# A minibinder against the AP complex sigma subunit

The target was the sigma subunit of an adaptor protein (AP) complex from Mucorales fungi, possibly only one domain of it. The site comprised an exposed strand, a nearby loop and a hydrophobic helix face. Nothing was assayed: every structure and every effect on binding came from a model.

Target sequence: MSRSLLKLGTSSFARIYWHTTSTLLYDNSMIQFVLIVNRRGQTRFARYYTHMPDDCSAFELSIAQQCLVRKPGEALFLEIDTQTIVYRVYGPLYFIVGCDQGENVFAILELIQYCVELLDRYFEKVTELDLMCGLERVTILFDEVISGGHIVETDRERALAALAEL

Starting binder, 77 residues: PQKIIVDPDNEEELRRQLRKAIKELRKLKEKVKKGEKVDAHVYIRLPGGEMLIVLDGGPGEDDVDFVIDVVEQILNQ

Co-folded model of the target and the binder:
């Protein structure tokens, strides 16, 4: 019997595949943080790859509030200070990525989709509770995909294999 | 699957075809609103690469809205 009768929203039914004419897409990505929050703005996962804020909780709340108040049809990214914030909603969860200005927003949207697909594969349709109870597994998965702010693993099976060794 | 193709020769055609794609996506959204199941592919060739968007598996209105938002972001660049 499937444990995913009530799945995270319907975003998995709209998949994006971006193919650049440049072979340097992954080498050029500079990701500053990944953040997953719920619809109330509560942090469920946070990973900082470059500079950590002086007050992570205040920073995360500020970013979350700016994403949460946006209306349907508004841009899928925000410019905040020196960063571009790209987000996508999957059911009750907001997946938020902070990156350098000038990064390709569509590539970051594809990255978010890839990460959600990995989480869905590992947890058999990831839920908010899975993030809360399996935080160390989520951290390992993101660290396989992103290292030092750069995307380093795009092979789904290799990324998931790291979790099987635990 | 319904195919929505954006493959322009120049920037003027890119904008025109993107607007047309948005109209087709809004029609698709109306079909979903009426309870119809839809299956669509959106292909977009851009100067820096190409994008394929796949709508399948029982998309809802919010899935179509997300695709419209993506295409609108491309149009407004």
């Amino acid at each position: 019997m499937s444990r995913s009768l009530l799945k995270l929203g319907t975003s998995s039914f709209a998949r994006i595949y971006w193919h650049t004419t440049s072979t340097l897409l992954y080498d050029n990505s500079m990701i500053q943080f990944v953040l997953i929050v719920n619809r109330r703005g509560q942090t469920r996962f946070a990973r900082y790859y470059t500079h950590m804020p002086d007050d992570c909780s205040a920073f995360e709340l500020s970013i979350a509030q700016q994403c949460l108040v946006r209306k349907p049809g508004e841009a899928l990214f925000l410019e905040i200070d020196t960063q571009t914030i790209v987000y996508r909603v999957y059911g009750p969860l907001y997946f938020i990525v902070g990156c350098d200005q000038g990064e390709n927003v569509f590539a970051i949207l594809e990255l978010i989709q890839y990460c959600v697909e990995l989480l869905d594969r590992y947890f058999e349709k990831v839920t908010e509770l899975d993030l809360m109870c399996g935080l160390e597994r989520v951290t390992i998965l993101f660290d396989e995909v992103i290292s030092g702010g750069h995307i380093v693993e795009t092979d789904r099976e290799r990324a998931l294999a790291a979790l099987a060794e635990l | 699957p319904q195919k929505i193709i954006v493959d322009p020769d120049n920037e003027e055609e890119l904008r025109r075809q993107l607007r047309k794609a948005i109209k087709e996506l809004r029609k698709l959204k109306e079909k979903v609103k009426k309870g119809e199941k839809v299956d669509a592919h959106v292909y977009i060739r851009l100067p820096g690469g190409e994008m394929l968007i796949v709508l399948d598996g029982g998309p809802g209105e919010d899935d179509v809205d997300f695709v419209i938002d993506v295409v609108e972001q491309i149009l407004n660049q």

In the starting complex, the binder's third strand paired with the target's Arg15 to His19 through backbone hydrogen bonds. The binder's second helix lay across the target's Phe13, Leu76 and Phe106. Each mutant was built on, and compared with, the best design up to that point, called the reference.

## The paired strand

Binding with Met51Phe was predicted to worsen sharply. The binder's Met51 had nestled among the target's Ile16, Trp18 and Phe106, whereas the mutant could not be placed reliably. A rigid ring may not fit the space that flexible methionine filled.

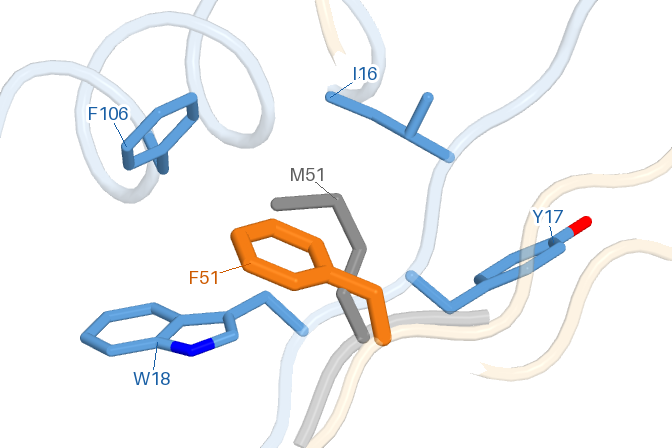
Met51Phe beside target Ile16, Trp18 and Phe106, with the old side chain in gray, the new one in orange and target residues in blue. Here and below, any dashes link polar atoms that lie close in one sampled model; the text counts only contacts that most of the models share.

Carrying Leu52His+Ile74Ala, the binder showed improved predicted binding and became the reference. His52 kept the backbone hydrogen bond to the target's Tyr17 but lost leucine's packing against it, as did the binder's Val54. Ala74 only grazed the target's Phe106, which Ile74 had pressed against, and the binder's Leu46 now reached that ring. A smaller residue at 74 may have let the binder settle differently, but neither replacement could be credited alone.

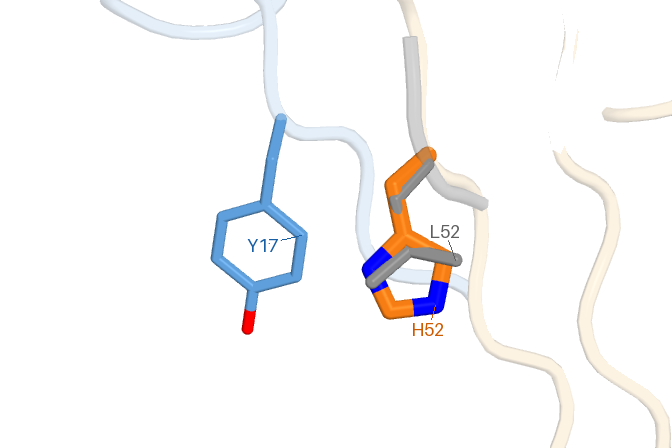
Leu52His beside target Tyr17.

Swapped into the reference, Asp56Trp severely impaired modelled binding. In the starting design, this loop aspartate had formed a backbone hydrogen bond with the target's Phe13 and a salt bridge with Arg15. The mutant had no dependable pose, perhaps because a bulky, uncharged indole suited this polar spot poorly.

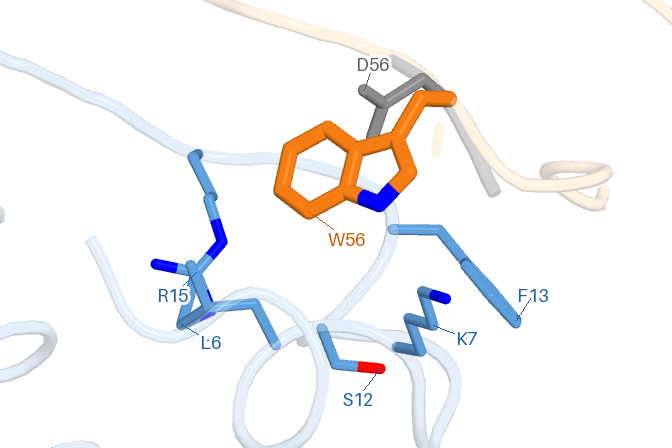
Asp56Trp near target Ser12, Phe13 and Arg15.

Carrying His52Trp, the modelled complex appeared far less stable than the reference. His52 had bonded to the target's Tyr17 through its backbone, and with tryptophan the model found no convincing arrangement. Since leucine and histidine had both been accommodated, the larger ring system probably crowded the strand pairing.

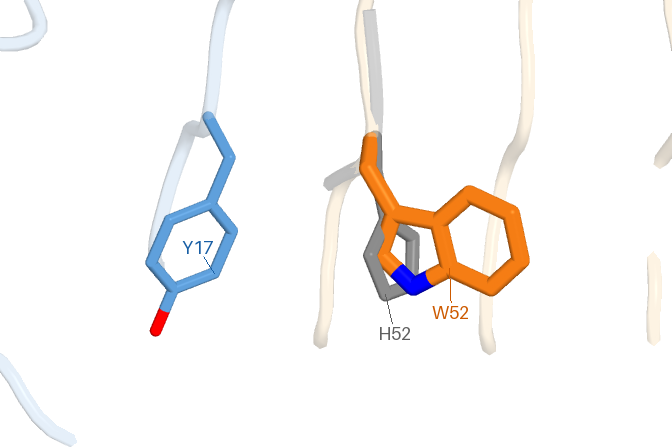
His52Trp beside target Tyr17, laid onto the reference's pose.

## The hydrophobic face and its borders

Leu46Arg+Gln73Asn was predicted to be a heavy loser for binding. The binder's Leu46 had rested on the target's Trp18 and Phe106, and its Gln73 on Phe77 and Phe106. The mutant's position on the target was uncertain. Putting a charge among aromatic rings was a plausible cause, though the shorter amide at 73 could also have contributed.

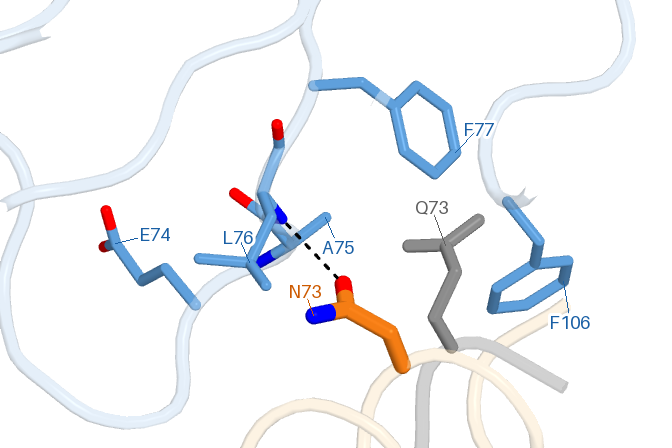
Gln73Asn near target Leu76, Phe77 and Phe106.

Predicted binding with Phe66Asn worsened greatly. The binder's Phe66 had lain against the target's Arg88 and Leu109, and the mutant gave no trustworthy complex. A small polar amide presumably could not replace the ring's broad nonpolar surface.

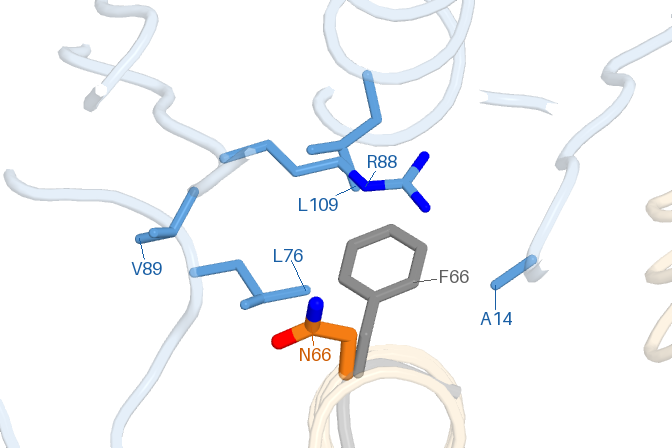
Phe66Asn near target Leu76, Arg88 and Leu109, laid onto the reference's pose.

Carrying Gly49Tyr, the binder was badly impaired in computed binding. Gly49, at the start of the paired strand, had only brushed the target's Trp18 to Thr21, yet tyrosine left the binder without a clear placement. Glycine may have been needed for the close approach, or for a backbone shape that other residues adopt poorly.

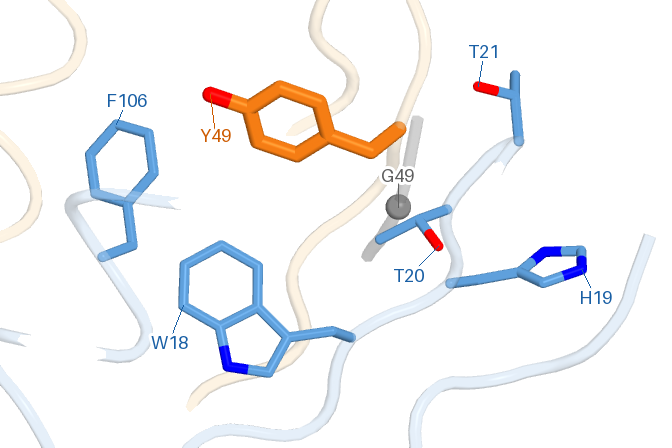
Gly49Tyr near target Trp18, His19, Thr20 and Thr21.

Swapped into the reference, Asp69Gly boosted predicted binding and was carried forward. Asp69 had hydrogen-bonded to the backbone of the target's Gly73 and leaned on Leu76, while glycine merely skimmed that loop. Elsewhere, the binder's Ile53 and Phe66 gained contact with the target's Ile16, and its Asp65 with Pro72. Removing the side chain seemingly let the helix seat more closely, outweighing both the lost bond and glycine's usual cost in a helix.

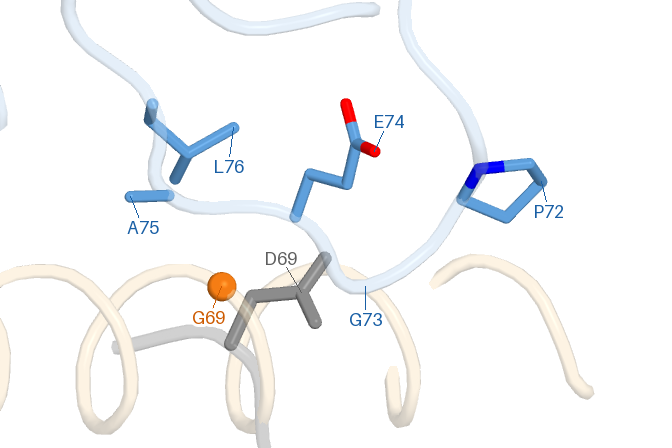
Asp69Gly beside the target loop from Pro72 to Leu76.

## Along the binder's second helix

Carrying Ala74Val, the predicted complex appeared much less stable than the reference. Both residues contacted the target's Phe106, and the binder's Val54 gained contact with Arg15. However, the binder's Asp63, Asp65 and Phe66 lost their contacts with the target's Phe13, Pro72 and Ala14, respectively. The branched side chain may have levered the other end of the helix away.

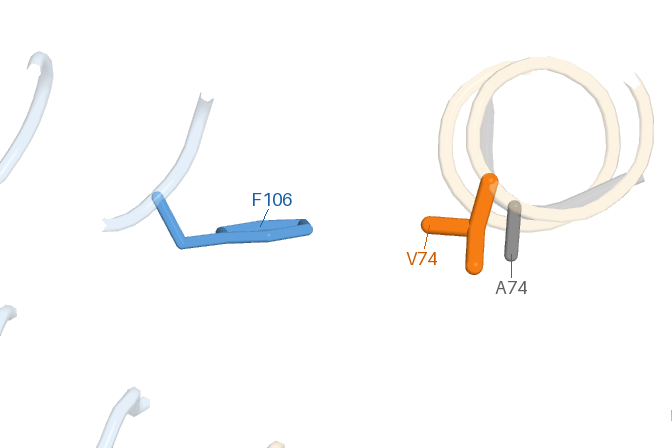
Ala74Val beside target Phe106.

Gln73Phe+Ala74Ile came out as a loser for predicted binding. Phe73 kept glutamine's contacts with the target's Phe77, Val105 and Phe106 and added Ala75. Ile74 still met Phe106, but the binder's Val70 no longer did. The added bulk may have held the helix off that ring. The two effects could not be separated, and the contacts did not explain why this loss was milder than with valine alone.

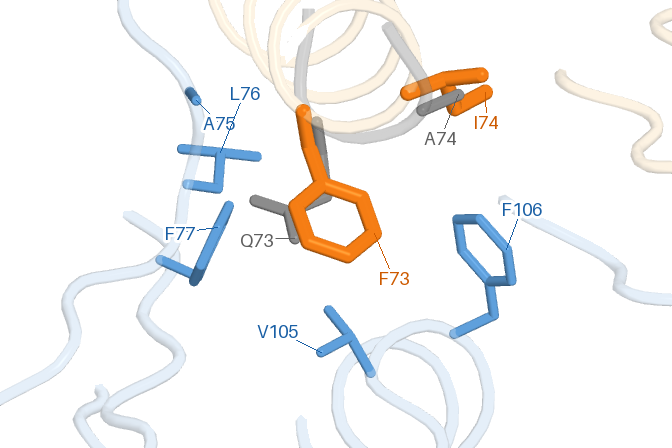
Gln73Phe+Ala74Ile near target Ala75, Phe77, Val105 and Phe106.

Computed binding with Ala74Arg worsened drastically. Alanine had sat against the target's Phe106, whereas the arginine mutant could not be docked with any certainty. A long, charged side chain probably fitted poorly on this close, nonpolar surface.

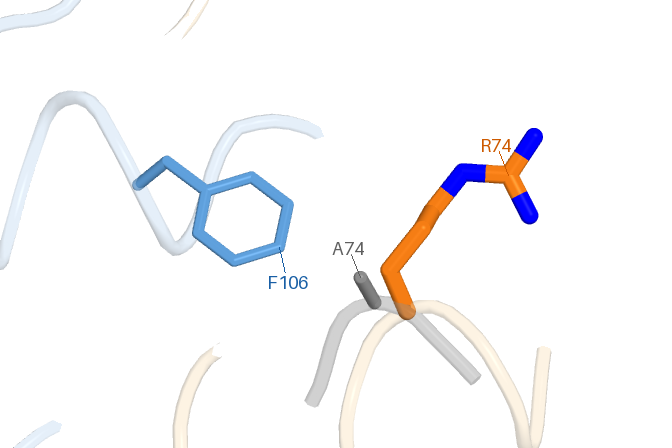
Ala74Arg beside target Phe106.

Carrying Gly49Tyr+Asp63Tyr, the binder was predicted to bind far more weakly than the reference. Gly49 had lightly touched the target's Trp18 to Thr21, Asp63 had rested on Phe13 and Ala14, and the mutant yielded no reliable pose. Gly49Tyr alone had done the same to an earlier reference, so little could be learned about Asp63Tyr.

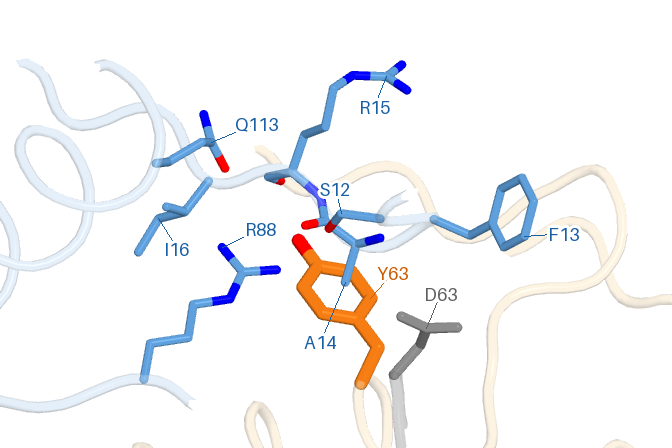
Asp63Tyr near target Phe13, Ala14 and Arg15, laid onto the reference's pose.

Swapped into the reference, Gln73Ser greatly boosted modelled binding, and this mutant became the new reference. Serine gave up glutamine's contact with the target's Val105, kept Phe77 and Phe106, and formed a hydrogen bond to the backbone of Leu76. The binder's Asn76 also reached the target's Phe77, although its Ile53 lost Ile16. The short hydroxyl side chain likely supplied a well-placed bond without crowding the helix.

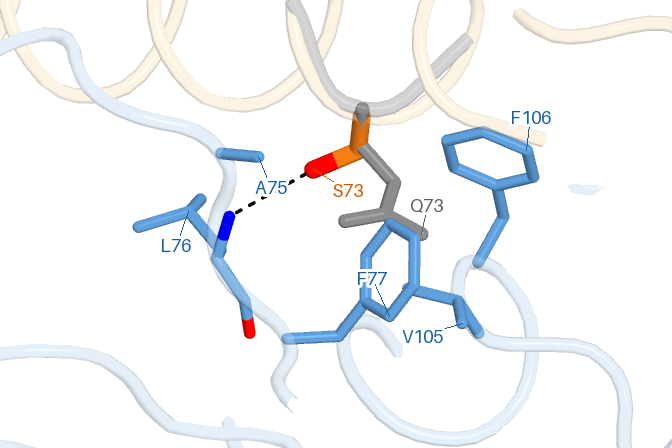
Gln73Ser near target Leu76, Phe77, Val105 and Phe106.

## Strand, helix and turn

Carrying Met51Leu, the modelled complex appeared about as stable as the reference, which was retained. Leucine met the same target residues as methionine, Ile16, Trp18 and Phe106, and the binder's His52 gained packing on Tyr17. Taken with Met51Phe, this suggested a pocket suited to a medium-sized aliphatic side chain.

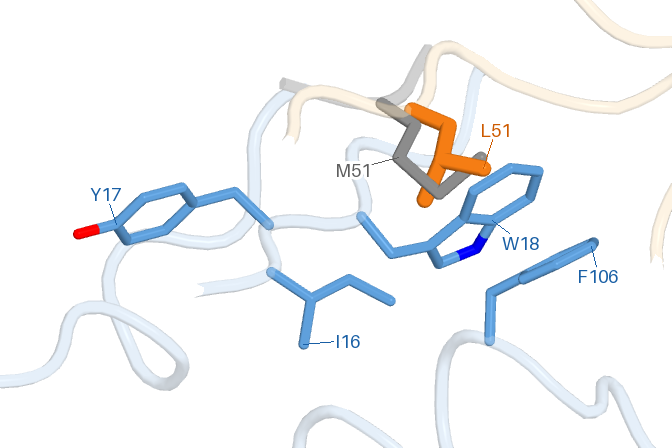
Met51Leu beside target Ile16, Trp18 and Phe106.

Asp65Met was roughly neutral for predicted binding and was not kept. Either side chain lay against the target's Pro72. The binder's Asn76 gained contact with the target's Ala75, while its Phe66 lost Ile16. The contact with the proline apparently did not depend on charge.

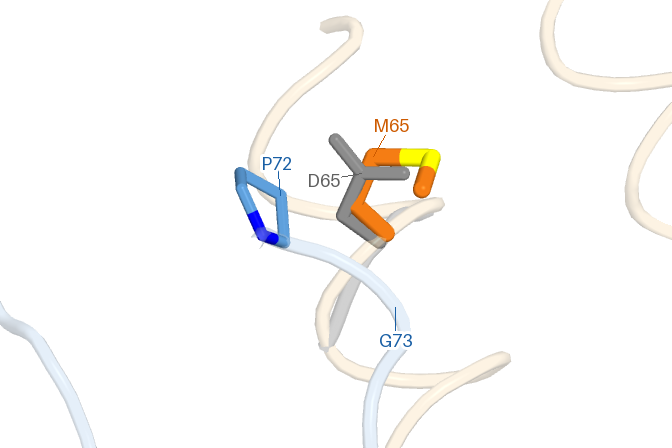
Asp65Met beside target Pro72 and Gly73.

Modelled binding with Gly48His held about level, and the reference stayed in place. Histidine preserved the backbone hydrogen bonding to the target's Thr20 and Thr21, apart from one of glycine's links to Thr21. The binder's Gln77 picked up the target's Phe77, and its Met51 lost Ile16. Unlike position 49, this turn position seemed to have room for a ring.

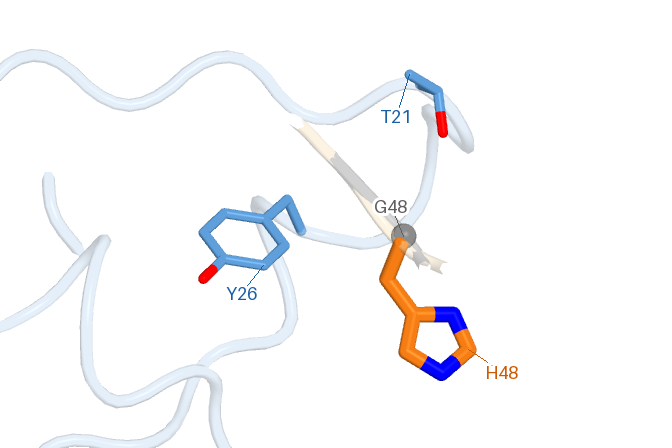
Gly48His near target Thr21 and Tyr26.

## What the target wants from a binder

The best design carried Leu52His+Asp69Gly+Gln73Ser+Ile74Ala. It was predicted to bind far better than the starting binder, with a confidently modelled interface.

Final binder: PQKIIVDPDNEEELRRQLRKAIKELRKLKEKVKKGEKVDAHVYIRLPGGEMHIVLDGGPGEDDVDFVIGVVESALNQ

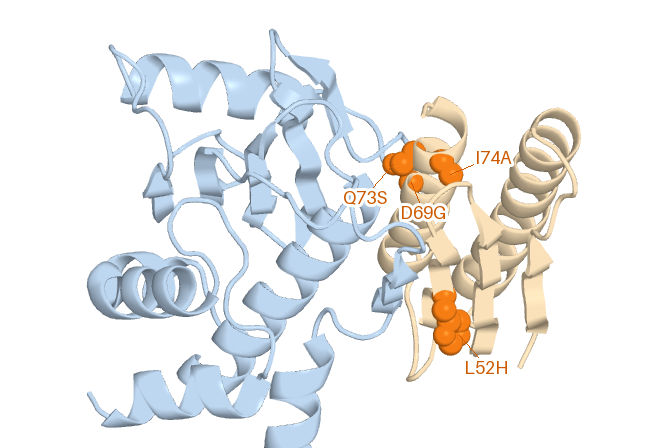
The whole final complex, with the target in pale blue, the binder in pale orange and side chains that differ from the start as orange spheres.

The predictions favored an uninterrupted backbone pairing, with binder positions 48, 50, 52, 54 and 56 running along the target from Thr21 to Phe13. Beside it, they favored a hydrophobic core: leucine at 46 and methionine or leucine at 51 against the target's Trp18 and Phe106, Val70 against Ile16 and Phe106, and phenylalanine at 66 against Ala14, Ile16, Leu76 and Arg88.

Where the binder's helix passed the target's Gly73 loop and Phe106, small residues were preferred: glycine at 69, alanine at 74, and serine at 73 bonding to the backbone of the target's Leu76. Binder positions 48 and 65 tolerated the one replacement tried at each.

The modelling argued against tyrosine at 49, phenylalanine at 51, tryptophan at 52 or 56, a small polar residue at 66, and branched or long charged side chains at 74. Arginine at 46 was suspect too, though tested only in a pair. Overall, a close fit appeared to matter more than added bulk.